Scientist: The target is the C-terminal domain of TonB from Campylobacter coli: EFLKEIKSAIDEALIYPRQARKMRMSGEVLVEFTWTKEKKLENLKILKPSKYDFLNKSALETIRIASKKFPQYEKTFHIKIPLVYKLS

The starting antibody Fv, numbered sequentially along each chain (H: heavy, L: light), is: VH: QVQLVQSGAEVKKPGASVKVSCKASGYTSTIFEYNWMRQAPGQGLEWMGWIPGFNSSTKYADKFQGRVTFTLDTSISTAYMELSRLRSDDTAVYYCARAGEKNHDALAYWGQGTLVTVSS VL: DVVMTQSPLSLPVTLGQPASISCRSSQSLLDDDDDDYLHWYLQKPGQSPQLLIYKASNRFSGVPDRFSGSGSGTDFTLKISRVEAEDVGVYYCMQDDGDDDTFGQGTKLEIK

A model of the two together, with the target as the first chain:
């Protein structure tokens, strides 16, 4: 349930930068972050980048945006999650 | 809320250059590109190009290629448009705009516009 | 470049009545992700353009529900179900699917 809620918020916030879309950049970015019980986003970083800086930075920004909608939980979570950028 | 505040009106002579600034405040990010448009008096909107927030893959509309330069200072969240070799038909209101955070691609935030008058 | 053609260019409307604006593109704006990259803007007198509709049919935040967009591919329509005085201005469609972004010529809506 926790991962489903986090994943849903991330999917809703997903940013595919316009220039990346027009240049047909695709790939996967594996990110890591901590979501604290105090509703704080900490230690956001990329574990496995795509080959495109646009997608890598979009992935970090997507997490920052999505975290505004993450629920409060009774414990702190350490999360690794892929963001997939596919055309079509 | 995101706000784009542009520099003030300018009066220029033919052959000169003008540099218009566009300062973003509120929620900003290096993944959003800044778009530049202009609108001559009584005319429609014309897209001039865009500059990404990082990895300077700037795109200029064909009509302005060679005369316009976009730059970005990310440390102060400010985009710049410089148009050189000005002519009287460059008299227009110049706008910067940026895409929205959630809905990709559409220009959700617009500056207030900068009137540039080119007259001899 | 993708040519955007609006009709009508001038649209006098009686207050409280519906209005409809057509926008046609010279090539399909339906991208590989099944979205149409066609957007609608309103420029009220003396103001900057403001976004109304993005990706053909999605109402931007704060836009009244009397505005709706429809269409796909090359043919798009903006509708106002009941025109109000504040709706006066110039309406532009814009595409950002091609290499360069392009705007339609504008449709001036006036209360007659």
């Amino acid at each position: 349930e926790f991962l489903k809620e986090i994943k849903s918020a991330i999917d809703e916030a997903l940013i595919y930068p316009r220039q990346a879309r027009k240049m047909r950049m695709s790939g996967e970015v594996l990110v890591e972050f901590t979501w604290t019980k105090e509703k704080k986003l900490e230690n956001l970083k990329i574990l496995k980048p795509s080959k495109y800086d646009f997608l890598n930075k979009s992935a970090l920004e997507t997490i920052r945006i999505a975290s505004k909608k993450f629920p409060q939980y009774e414990k702190t979570f350490h999360i690794k999650i892929p963001l997939v950028y596919k055309l079509s | 809320q995101v706000q784009l505040v542009q520099s003030g009106a300018e009066v220029k002579k033919p052959g000169a250059s003008v540099k218009v600034s566009c300062k973003a405040s509120g929620y900003t990010s290096t993944i959003f590109e800044y778009n530049w448009m202009r609108q001559a008096p009584g005319q429609g909107l014309e897209w001039m190009g865009w500059i990404p927030g990082f990895n300077s893959s700037t795109k200029y509309a064909d009509k302005f290629q060679g005369r316009v330069t976009f730059t970005l200072d990310t440390s102060i969240s400010t985009a710049y448009m410089e148009l050189s070799r000005l002519r009287s038909d460059d008299t227009a209101v110049y706008y910067c705009a940026r895409a929205g955070e959630k809905n990709h691609d559409a220009l959700a935030y617009w500056g207030q516009g900068t009137l540039v008058t080119v007259s001899s | 470049d993708v040519v955007m053609t609006q009709s009508p260019l001038s649209l006098p409307v009686t207050l409280g009545q519906p209005a409809s604006i057509s926008c046609r593109s010279s090539q399909s704006l339906l991208d590989d992700d099944d979205d149409d990259y066609l957007h609608w803007y309103l420029q009220k007198p003396g103001q900057s353009p403001q976004l109304l509709i993005y990706k053909a049919s999605n109402r931007f935040s704060g836009v009244p529900d009397r505005f709706s967009g429809s269409g796909s591919g090359t043919d798009f329509t903006l509708k106002i179900s009941r025109v109000e005085a504040e709706d006066v201005g110039v309406y532009y469609c814009m595409q950002d699917d091609g290499d360069d972004d392009t705007f339609g010529q504008g449709t001036k809506l006036e209360i007659k």

All structures and binding changes here are computed predictions, not laboratory measurements.

What does H:p.Phe54Val/L:p.Asp33Thr do?

Colleague: The starting antibody has no reliable placement on TonB, so neither original residue has assignable contacts. The pair is neutral in silico, and the starting design remains the baseline. The variant's placement is also uncertain, leaving nothing structural to interpret.

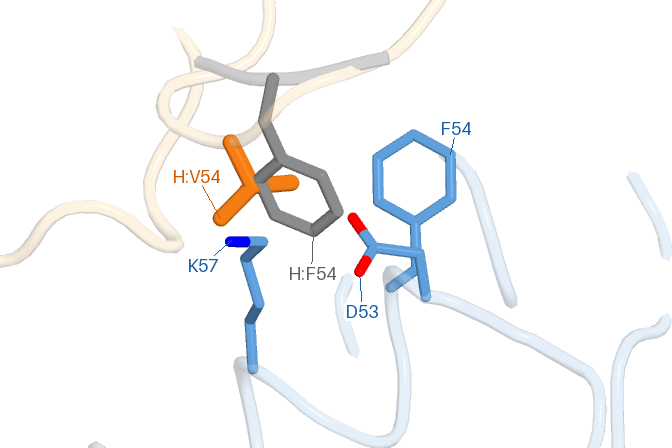
H:p.Phe54Val is shown near target Asp53, Phe54 and Lys57, with the old side chain gray, the new one orange and target residues blue. Throughout, dashed lines are the polar contacts of just the one model drawn; the description keeps to bonds found in a majority of the models.

Scientist: What about H:p.Ile31Leu, in CDR-H1?

Colleague: The isoleucine's partners are likewise unknown. This variant is a better predicted binder and becomes the baseline. A defined pose emerges, with H:Leu31 against target Pro17, Phe54, Lys57 and Ser58. Leucine is the same size as isoleucine but branches farther from the backbone, so shape probably explains the gain.

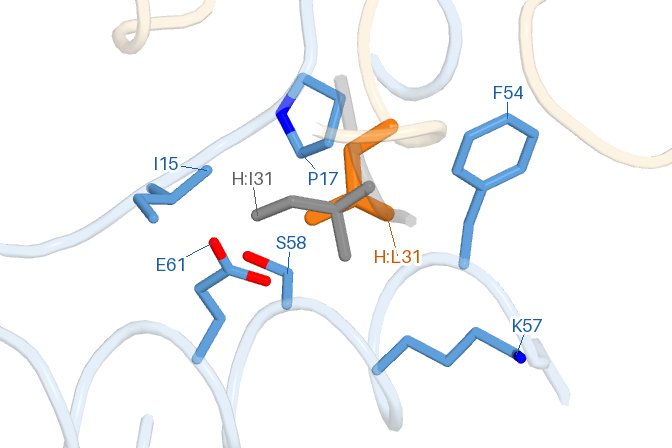
H:p.Ile31Leu is shown with target Ile15, Pro17, Phe54, Lys57, Ser58 and Glu61.

Scientist: How does L:p.Asp96Ser fare?

Colleague: This CDR-L3 aspartate forms salt bridges with target Arg18 and Arg21, rests against Arg18, and makes backbone hydrogen bonds to Arg21 and Lys22. The substitution is computed to be unfavorable and is dropped. The antibody can no longer be placed reliably, plausibly because a short, neutral serine cannot pair with two positively charged arginines.

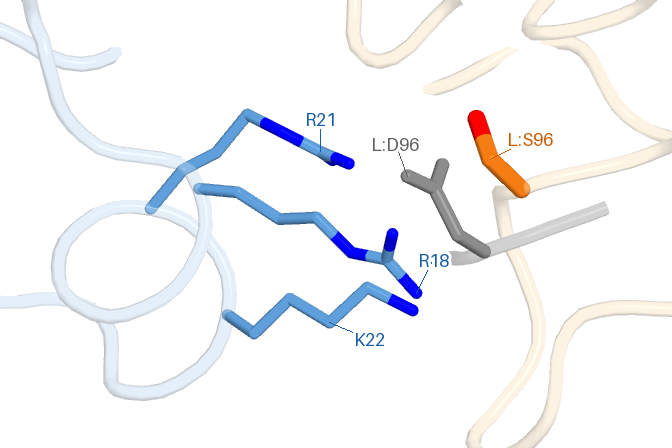
L:p.Asp96Ser appears beside target Arg18, Arg21 and Lys22.

Scientist: And H:p.Lys102Trp, in CDR-H3?

Colleague: The lysine hydrogen-bonds to the backbone of target Glu12. The variant is probably a poorer predicted binder, so lysine stays. Tryptophan lies against target Ile15 and Ile65, and the antibody shifts. Contacts form with target Gln19 and Met23, but H:Tyr27 leaves target Glu61 and Ile65, and H:Phe32 leaves target Ile15. Accommodating the large ring may cost more than it returns.

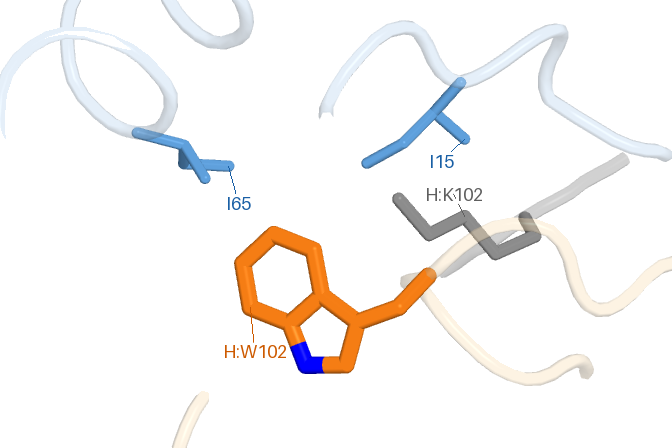
H:p.Lys102Trp is shown with target Ile15 and Ile65, the old binder superimposed on the new pose.

Scientist: What happens with L:p.Gly98Glu/L:p.Asp99Ile?

Colleague: In CDR-L3, the glycine makes a backbone hydrogen bond to target Lys22, which the aspartate only grazes. The pair outperforms the baseline in silico, and both substitutions are carried forward. Each new residue makes a backbone hydrogen bond to that lysine, and L:Ile99 also meets target Met23. The pose shifts, with H:Thr30 and H:Leu31 taking over from H:Tyr27 at target Glu61 and Ile65. Hydrophobic contact with the methionine may help, but neither substitution can be credited alone.

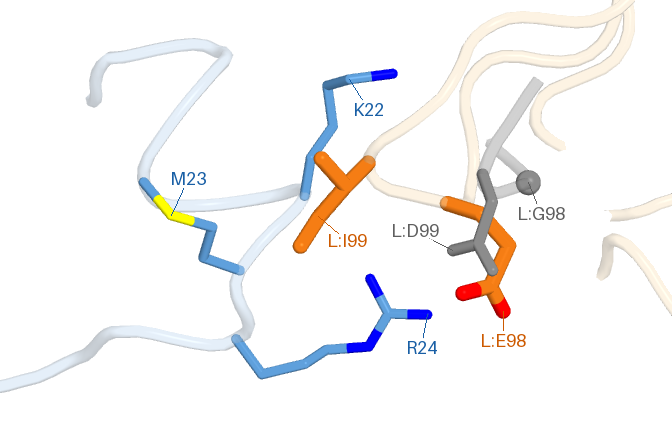
L:p.Gly98Glu/L:p.Asp99Ile is drawn with target Lys22, Met23 and Arg24.

Scientist: What about H:p.Glu33Leu/H:p.Phe54Leu?

Colleague: H:Glu33, in CDR-H1, lies against target Arg18 and Gln19 and forms a salt bridge with the arginine. H:Phe54, in CDR-H2, contacts target Phe54, Lys57 and Ser58. The pair is strongly disfavored by the calculation and is set aside. No dependable pose remains. Losing the salt bridge is a plausible cause, though this variant cannot separate the two changes.

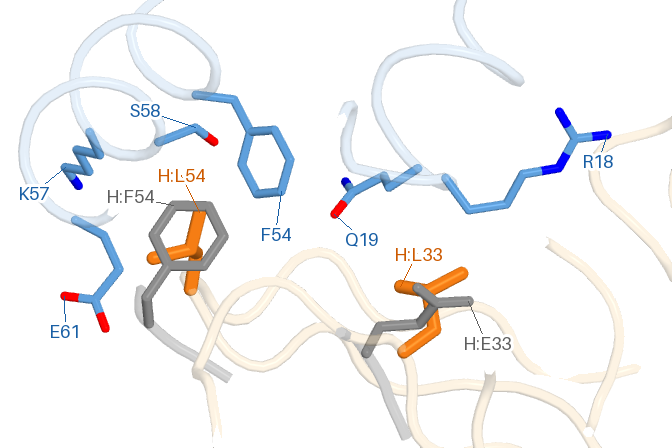
H:p.Glu33Leu/H:p.Phe54Leu is shown with target Arg18, Gln19, Phe54, Lys57, Ser58 and Glu61.

Scientist: And H:p.Phe54Leu/H:p.His104Gln?

Colleague: The phenylalanine has those same partners, while H:His104, in CDR-H3, has no consistent target contact. This variant is a slightly better predicted binder and becomes the baseline. H:Leu54 keeps the phenylalanine's partners and H:Gln104 finds no steady ones, so contacts do not explain the gain. Since leucine is tolerated here, the preceding loss probably stems from H:p.Glu33Leu.

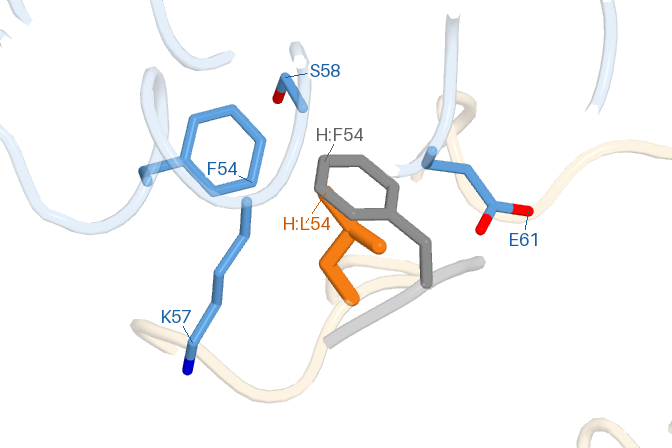
H:p.Phe54Leu appears with target Phe54, Lys57, Ser58 and Glu61.

Scientist: What does L:p.Asp97Glu do?

Colleague: This CDR-L3 aspartate engages target Arg24 through a salt bridge and a backbone hydrogen bond. The substitution is computed to be neutral, and the baseline stands. The longer glutamate pairs with both target Arg21 and Arg24 but loses the backbone bond. With other contacts also traded, gains and losses may cancel.

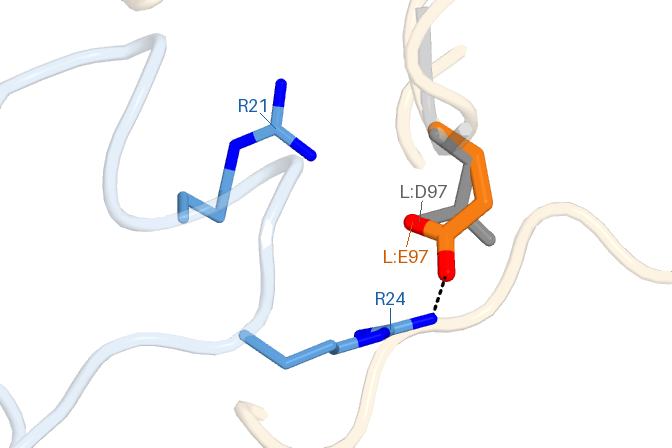
L:p.Asp97Glu is drawn beside target Arg21 and Arg24.

Scientist: How about L:p.Asp33Tyr, in CDR-L1?

Colleague: The aspartate rests against target Leu87 and Ser88. The variant underperforms in silico and is not kept. Tyrosine retains both partners and adds a hydrogen bond to the leucine's backbone. However, L:Asp31 loses its salt bridge to target Arg24, and L:Asp96 its backbone bond to target Lys22. The bulkier ring may disturb its neighbors.

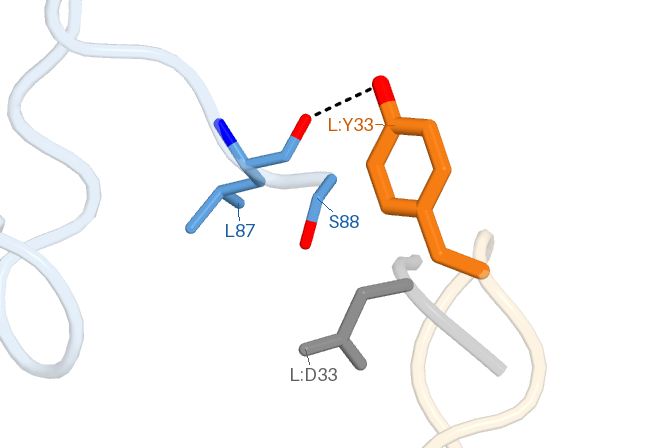
L:p.Asp33Tyr is shown with target Leu87 and Ser88.

Scientist: What comes of H:p.Thr30Asn?

Colleague: This CDR-H1 threonine hydrogen-bonds to target Glu61. Predicted binding is about the same, so threonine stays. Asparagine touches the glutamate without that bond, while salt bridges form elsewhere with target Arg18 and Arg21. The hydrogen bond seems dispensable, or its loss is offset.

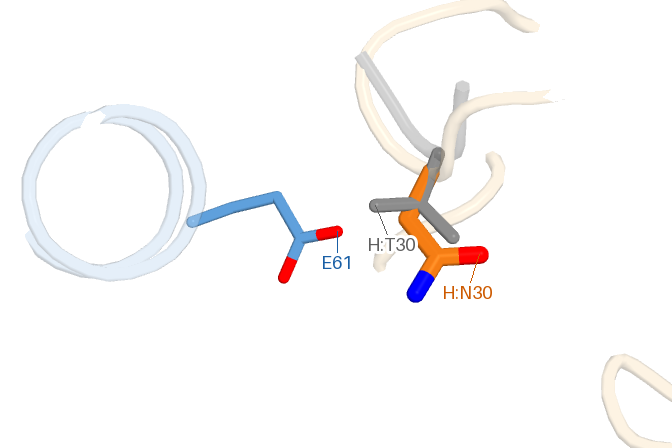
H:p.Thr30Asn appears beside target Glu61.

Scientist: And H:p.Asp105Trp, in CDR-H3?

Colleague: The aspartate contacts target Arg21, forming a salt bridge, and makes a backbone hydrogen bond to target Arg18. The calculation shows no clear preference, leaving the baseline unchanged. Tryptophan keeps the backbone bond and spreads across target Tyr16, Arg18 and Arg21. Its broad ring may compensate for the lost charge pair.

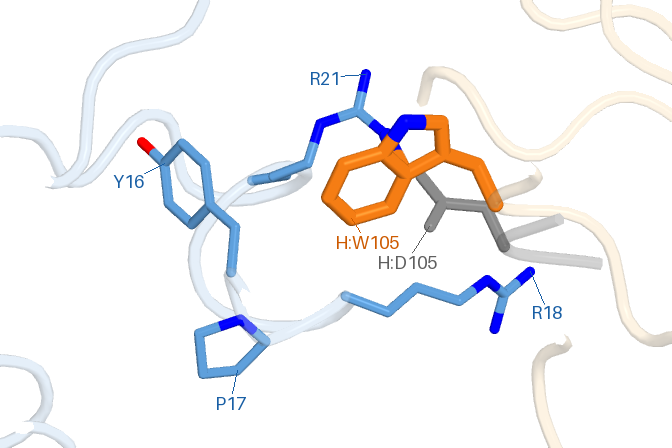
H:p.Asp105Trp is drawn with target Tyr16, Pro17, Arg18 and Arg21.

Scientist: How does L:p.Asp31Val compare?

Colleague: This CDR-L1 aspartate forms a salt bridge with target Arg24. The variant is level with the baseline in silico and is not adopted. Valine only brushes target Leu87. The bridge appears expendable, perhaps because L:Asp97 also pairs with that arginine.

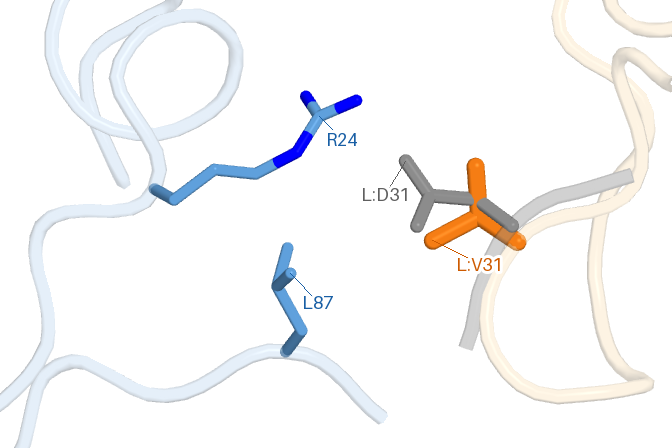
L:p.Asp31Val is shown with target Arg24 and Leu87.

Scientist: What about L:p.Asp31Tyr/L:p.Tyr37Leu?

Colleague: L:Asp31 has that same bridge, and L:Tyr37, also in CDR-L1, leans on target Arg21. The pair is computed to make little difference, so neither is kept. L:Tyr31 contacts target Arg21 and Leu87 and hydrogen-bonds to the arginine's backbone, while L:Leu37 maintains contact with that arginine. This loop seems able to trade one set of contacts for another.

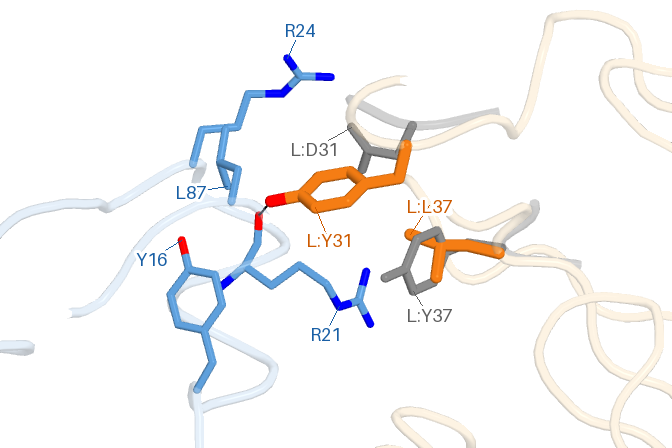
L:p.Asp31Tyr/L:p.Tyr37Leu appears with target Tyr16, Arg21, Arg24 and Leu87.

Scientist: What happens with H:p.Leu107Asp?

Colleague: This CDR-H3 leucine sits against target Arg18. The variant is a poorer predicted binder, so leucine stays. Aspartate gains a salt bridge to that arginine, but H:Asn35 loses its hydrogen bond to it, and H:Asp105 loses its bridge to target Arg21. Target Arg18 already has acidic partners, so another may crowd negative charges together while removing nonpolar contact.

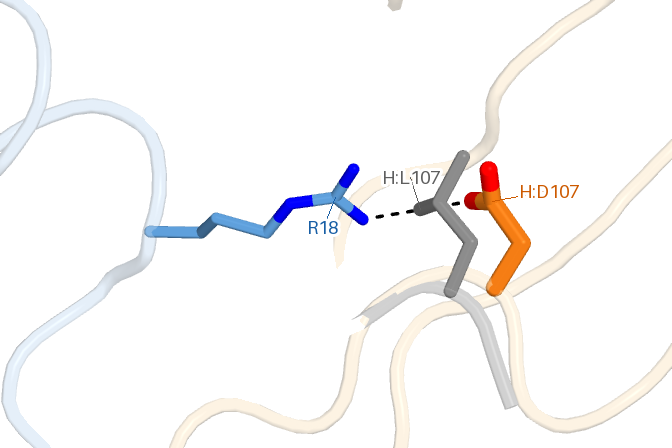
H:p.Leu107Asp is drawn beside target Arg18.

Scientist: And H:p.Pro52Ala, in CDR-H2?

Colleague: The proline makes only glancing contact with target Gln19 and Phe54. The substitution is slightly favored by the calculation and joins the baseline. Alanine settles against both residues, and L:Asp32 gains contact with target Leu87. Removing the rigid ring may let the loop sit closer.

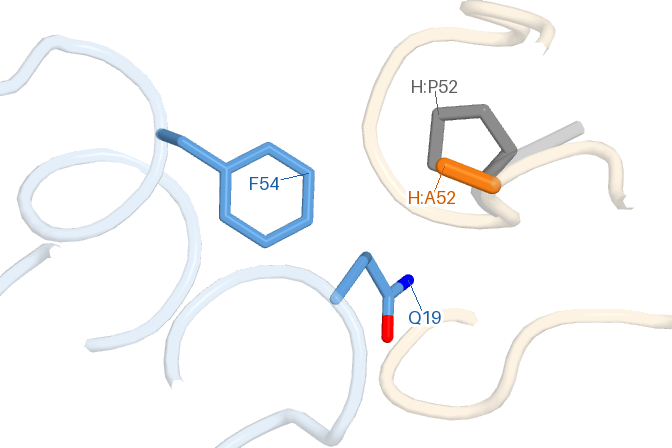
H:p.Pro52Ala is shown with target Gln19 and Phe54.

Scientist: Which design ranks highest overall?

Colleague: The one carrying H:p.Ile31Leu/H:p.Pro52Ala/H:p.Phe54Leu/H:p.His104Gln/L:p.Gly98Glu/L:p.Asp99Ile. It is a far better predicted binder than the start, with moderate confidence in its modelled interface.

Its sequence is: VH: QVQLVQSGAEVKKPGASVKVSCKASGYTSTLFEYNWMRQAPGQGLEWMGWIAGLNSSTKYADKFQGRVTFTLDTSISTAYMELSRLRSDDTAVYYCARAGEKNQDALAYWGQGTLVTVSS VL: DVVMTQSPLSLPVTLGQPASISCRSSQSLLDDDDDDYLHWYLQKPGQSPQLLIYKASNRFSGVPDRFSGSGSGTDFTLKISRVEAEDVGVYYCMQDDEIDDTFGQGTKLEIK

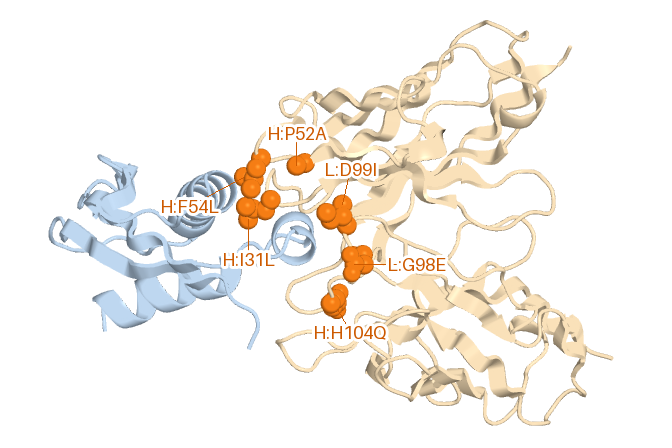
The final complex shows the target in pale blue, the binder in pale orange and side chains differing from the start as orange spheres.

Scientist: What does this target want from a binder?

Colleague: The predictions favor well-placed acids facing the target's basic stretch of Arg18, Arg21, Lys22 and Arg24. L:Asp96 has the clearest support, followed by H:Glu33, while L:Asp31 and H:Asp105 are replaceable.

They also favor modest nonpolar side chains: H:Leu31 against target Ile15, Ser58, Glu61 and Ile65, H:Ala52 against target Gln19 and Phe54, and H:Leu107 against target Arg18. H:Leu54 on target Phe54 and L:Ile99 on target Met23 fit that pattern, though neither is assessed alone.

They argue against removing the central acids, adding an acid at H:107, or placing tyrosine at L:33 and, less certainly, tryptophan at H:102. A new contact has to be weighed against those it displaces.